The target was the HipA N-terminal subdomain 1 domain-containing protein.

Target sequence: MSRKGKVFNQGVLAGLLEESEEGYIFQYDSDYLARSGSRPICLTMPKQKEPYVSEHLFPFFHGLLAEGVTKDLQCRDLKIDENDHFGRLLKTANFDIIGSVTVEEGLSL

Starting minibinder sequence: QTREELLAMARELAAEIRRYYGNNPAMWEHARRDFELNLENYARNYPGFSKDEIRAAFERALAEQQ

All structures here were modeled, and every effect on binding is a computed estimate that no experiment has tested.

## Mutant 1: D34Y and N38Y

Together, D34Y and N38Y in helix 2 ranked far lower than the starting design. Binder D34 had hydrogen-bonded to target S54 and the E55 backbone, and binder N38 to the target's V53 backbone. Tyrosines were probably too long to preserve these bonds, though the mutant could not be placed reliably.

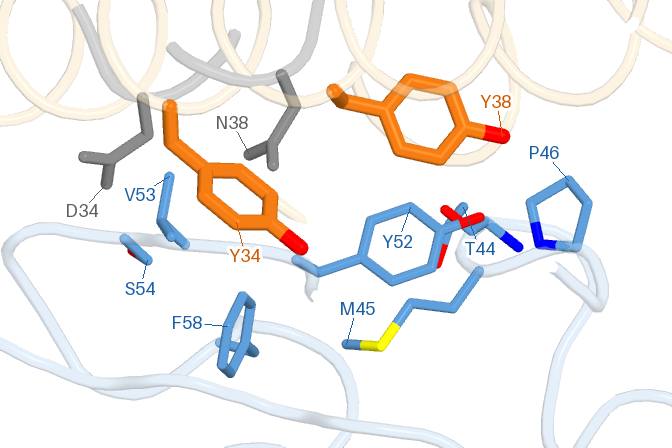
D34Y and N38Y are overlaid on the earlier pose near target Y52, V53 and S54, with old side chains gray, new ones orange and target residues blue. In every panel, a dashed line is a polar contact in that particular model; the discussion ignores those that don't recur across predictions.

## Mutant 2: E16G and N24D

The pair E16G and N24D ranked higher and became the working design. In helix 1, E16 had hydrogen-bonded to target T44 and rested against T44, P59 and F60, whereas glycine only grazed P59. Binder Y42 also lost its bond to the target's T44 backbone, and binder loop position 24 made no lasting contact before or after. These losses did not explain the gain, and neither edit was tested alone.

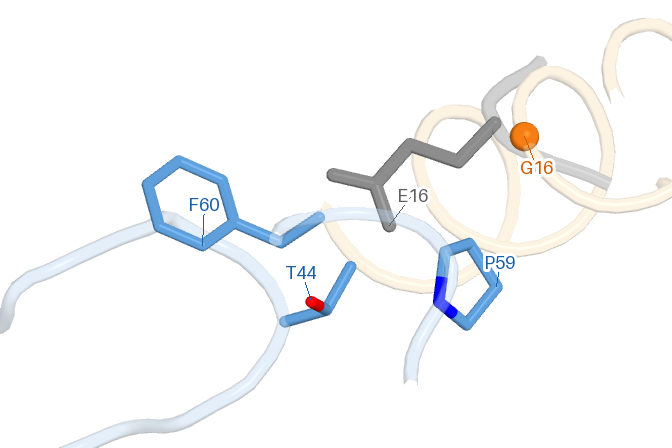
E16G is shown with target T44, P59 and F60.

## Mutant 3: N45E

With N45E in helix 2, the binder was predicted to bind far better, and the edit joined E16G and N24D in the working design. Like asparagine, glutamate lay against target P46 and hydrogen-bonded to Q48.

The differences appeared elsewhere. Binder Y21 gained packing against target H56 and P59, and binder Y42 recovered its bond to the target's T44 backbone. Meanwhile, binder D34 stopped packing against target E55, and binder N41 lost its bond to target Q48. The benefit may have come from a subtle reseating that engaged both tyrosines.

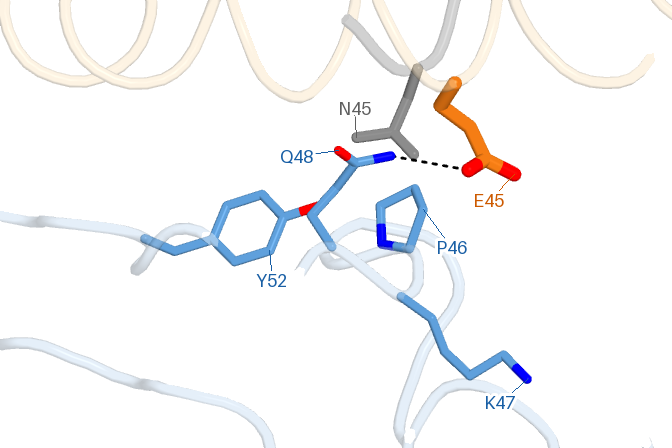
N45E is shown with target P46, K47, Q48 and Y52.

## Mutant 4: Y21F and Y42F

Combining Y21F and Y42F gave a mutant that ranked far below the working design and had no dependable pose. Y21 in helix 1 had hydrogen-bonded to the target backbone at L57, and Y42 in helix 2 at T44. Phenylalanine keeps the ring but lacks the hydroxyl, suggesting that at least one of these bonds mattered.

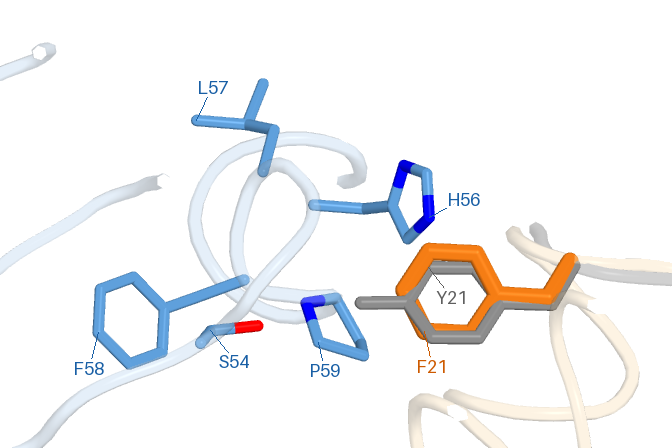
Y21F is overlaid on the earlier pose near target H56, L57 and P59.

## Mutant 5: E12Y

E12Y in helix 1 was predicted to bind far worse. Glutamate had lain along target L43 and T44, where a rigid ring may fit less easily than a flexible chain. The mutant's placement was too uncertain to confirm this.

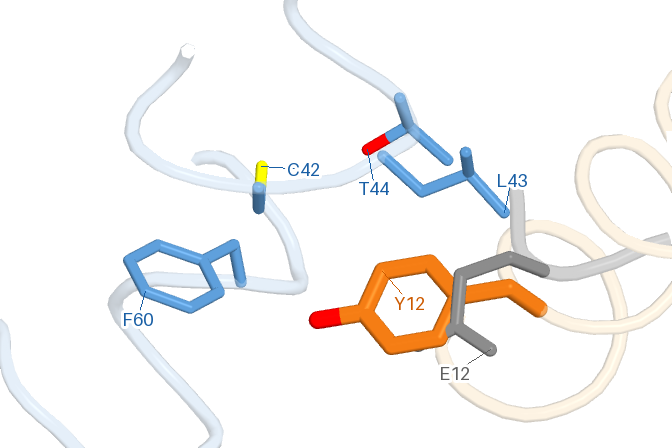
E12Y is shown with target C42, L43, T44 and F60.

## Mutant 6: R44K

R44K in helix 2 left the ranking essentially unchanged, and the working design kept arginine. Lysine preserved the salt bridge to target E50 but lost arginine's packing against it, so the charge seemed to be the more important contribution.

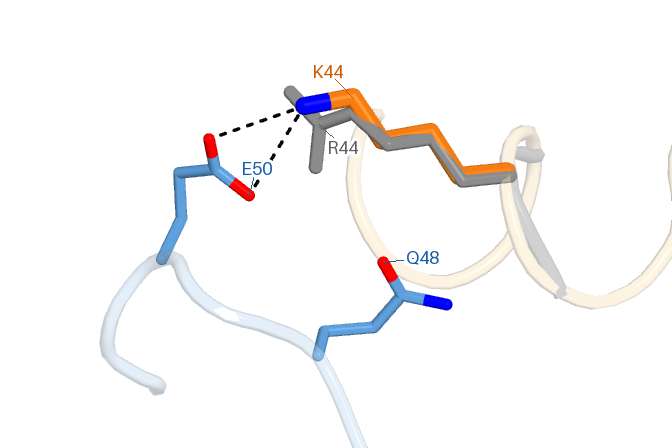
R44K is shown with target Q48 and E50.

## Mutant 7: E12I and Y42K

The mutant carrying E12I and Y42K ranked far lower and could not be positioned with confidence. Isoleucine put a branched side chain where glutamate had met target L43 and T44. Lysine removed the tyrosine that had rested against target P46 and Y52 and bonded to the T44 backbone. Either edit could have been responsible.

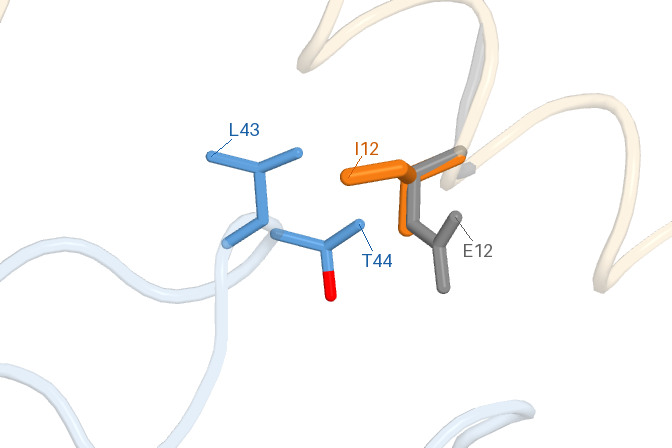
E12I is overlaid on the earlier pose near target L43 and T44.

## Mutant 8: L13S

Predicted binding was far worse with L13S in helix 1, and no reliable pose emerged. Leucine had packed against target T44. Small, polar serine probably gave up that nonpolar contact and may also have weakened the helix.

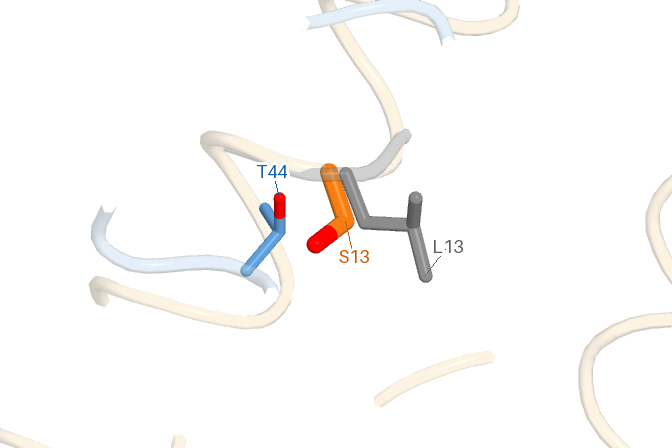
L13S is overlaid on the earlier pose near target T44.

## Mutant 9: E12I and L13D

E12I with L13D ranked far lower. The binder adopted a different pose, in which its I12 met target F60 and G63 instead of L43 and T44. Binder D13 touched target C42, L43 and T44, hydrogen-bonding to T44 and the L43 backbone. These new bonds apparently did not make up for losing the leucine and the earlier arrangement.

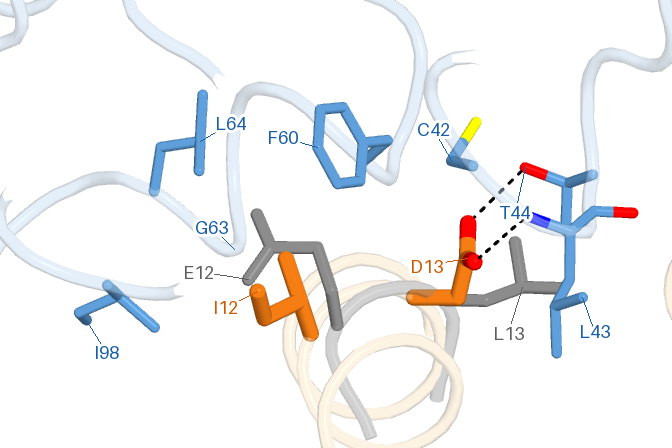
L13D and E12I are shown near target L43, T44, F60 and G63, with the old binder overlaid on the new pose.

## Mutant 10: L13T and N41F

Pairing L13T with N41F was predicted to make binding far worse, and left the pose uncertain. Threonine offered target T44 less nonpolar surface than leucine had. In helix 2, N41 had sat against target Q48 and Y52 and hydrogen-bonded to the backbone of E50 and P51, bonds that a phenyl ring cannot make. The two effects could not be separated.

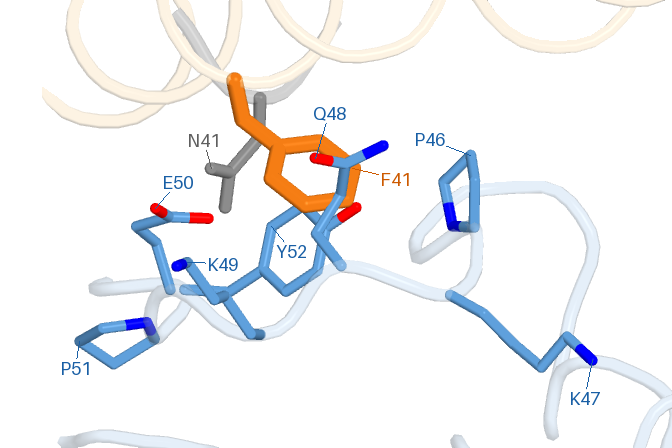
N41F is overlaid on the earlier pose near target Q48, E50, P51 and Y52.

## Mutant 11: R44S

R44S ranked far lower. Serine made no persistent contact with the target, losing both the packing and the salt bridge with E50. Since lysine had been tolerated, the missing bridge was the likelier cause.

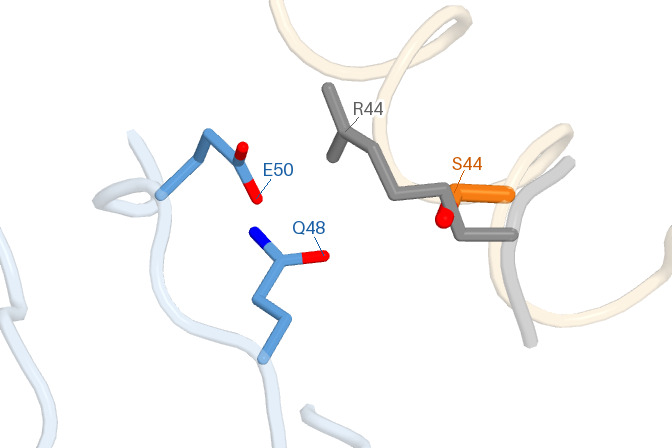
R44S is shown with target Q48 and E50.

## Mutant 12: L13N

The L13N mutant was predicted to bind far worse, with no trustworthy placement. Asparagine is close to leucine in size but polar, which suggested that the position facing target T44 needed hydrophobic character and not merely volume.

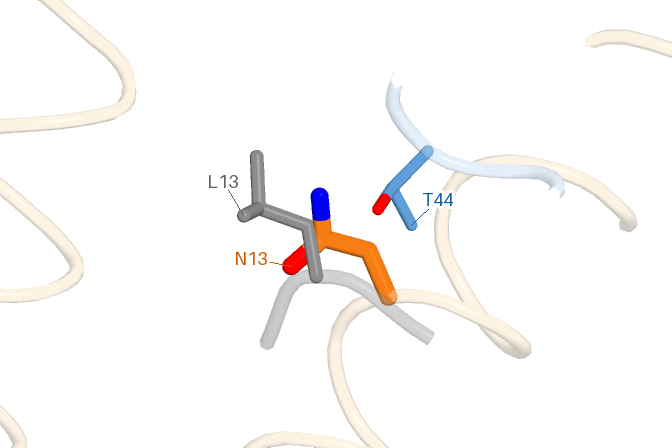
L13N is shown with target T44.

## Mutant 13: M27R and N38Y

M27R and N38Y, both in helix 2, ranked far lower together, and the pose was unresolved. Arginine brought a charge where methionine had leaned on target H56. Tyrosine replaced the amide that had fitted against target Y52 and bonded to the V53 backbone. Both mutants containing N38Y had now fared poorly, but neither isolated it.

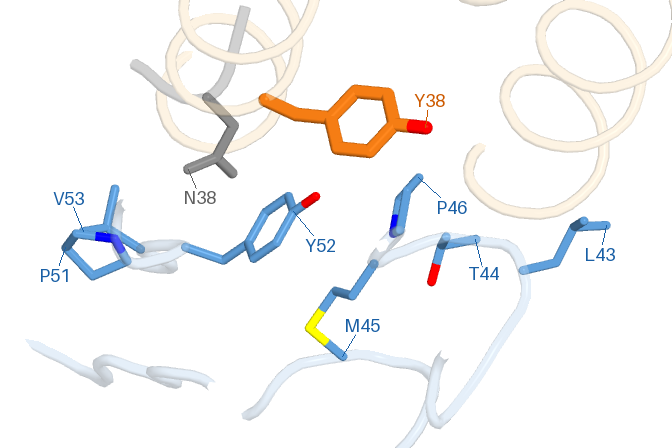
N38Y is overlaid on the earlier pose near target P46, Y52 and V53.

## Mutant 14: D34Q

On its own, D34Q ranked far lower and gave no convincing pose. Aspartate had sat close to the like charge of target E55, so a neutral residue might have eased repulsion. The result suggested that its short reach and hydrogen bonds to target S54 and the E55 backbone counted for more.

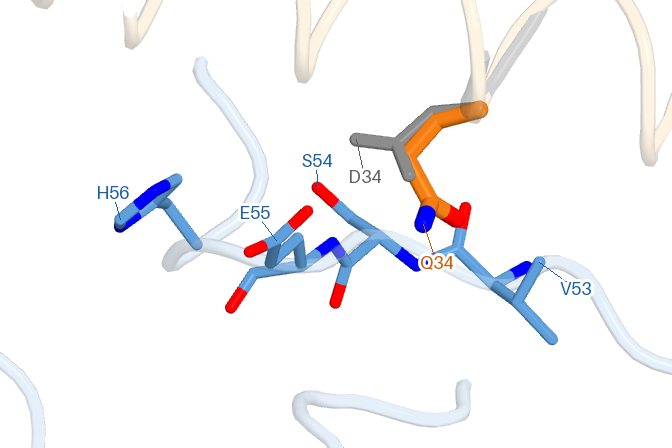
D34Q is overlaid on the earlier pose near target V53, S54, E55 and H56.

## Mutant 15: R44N

R44N was predicted to bind far worse. The short, neutral amide only brushed target Q48 and E50. Binder D34 regained its packing against target E55, but this apparently could not offset the lost salt bridge.

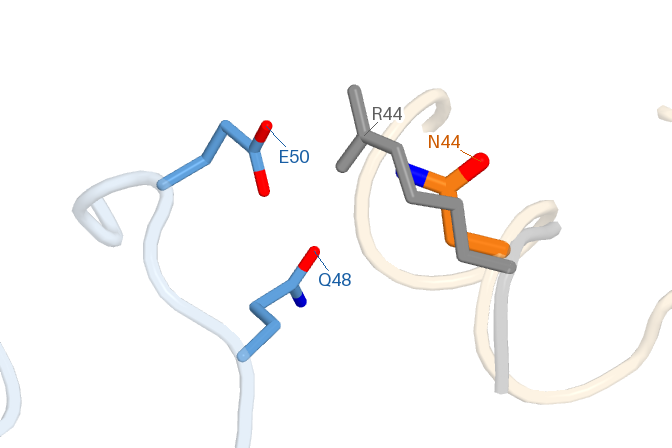
R44N is shown with target Q48 and E50.

## Mutant 16: Y42E and R44K

Y42E combined with R44K ranked far lower and could not be placed securely. Because R44K alone had been neutral, Y42E was the probable cause. It put a charge where the ring had met target P46 and Y52, and removed the hydroxyl that could donate a bond to the T44 backbone.

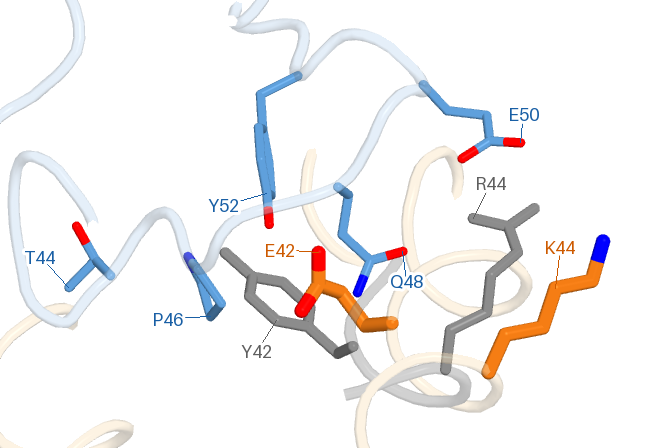
Y42E and R44K are overlaid on the earlier pose near target T44, P46, E50 and Y52.

## Mutant 17: L13F and D34R

With L13F and D34R, predicted binding was far worse and the pose doubtful. Phenylalanine stayed hydrophobic but added bulk beside target T44. Arginine might have attracted target E55, yet could not accept hydrogen bonds as aspartate can. This fitted the D34Q result, although L13F may have contributed.

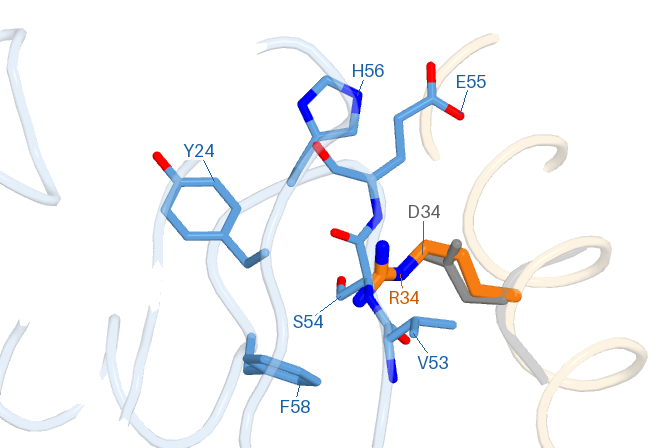
D34R is overlaid on the earlier pose near target S54, E55 and H56.

## Mutant 18: R44H

R44H ranked far below the working design. Histidine, shorter than arginine and mostly neutral, scarcely reached target E50, and binder L13 also lost its contact with target T44. Loss of the salt bridge was again the likely explanation.

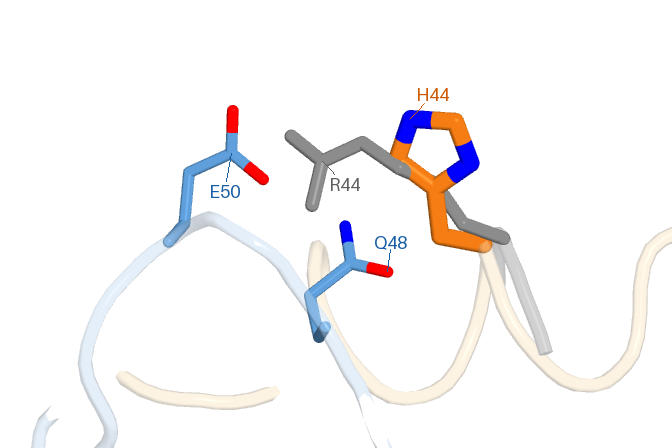
R44H is shown with target Q48 and E50.

## The final design and the target's preferences

The best design was mutant 3, which carried E16G, N24D and N45E. It ranked far higher than the start, and its interface was predicted with confidence.

Final sequence: QTREELLAMARELAAGIRRYYGNDPAMWEHARRDFELNLENYAREYPGFSKDEIRAAFERALAEQQ

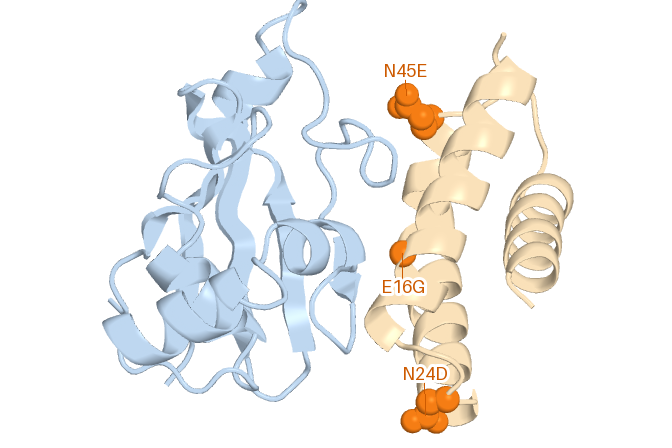
The final complex is shown with the target pale blue, the binder pale orange and the side chains that differ from the start as orange spheres.

The predictions favored a helix 2 whose side chains hydrogen-bonded to the target's backbone: a short aspartate at 34, asparagines at 38 and 41, and tyrosine at 42, joined by Y21 from helix 1. Mutants that enlarged the short residues or replaced the tyrosines all ranked far lower, though only position 34 was tested alone. Binder position 44 needed a long, positive side chain facing target E50, with arginine or lysine serving where serine, asparagine and histidine did not. Glutamate at binder position 45, beside target P46 and Q48, gave the only gain traceable to a single edit.

Against target L43 and T44, the predictions favored keeping binder E12 and L13, and avoiding tyrosine at 12 or polar residues at 13. Binder G16 and D24 were supported only as a pair. Other modeled contacts, including binder Y20 with target P59, H62 and G63, and salt bridges from binder R19 and R33 to target E67 and E55, were never probed by an edit.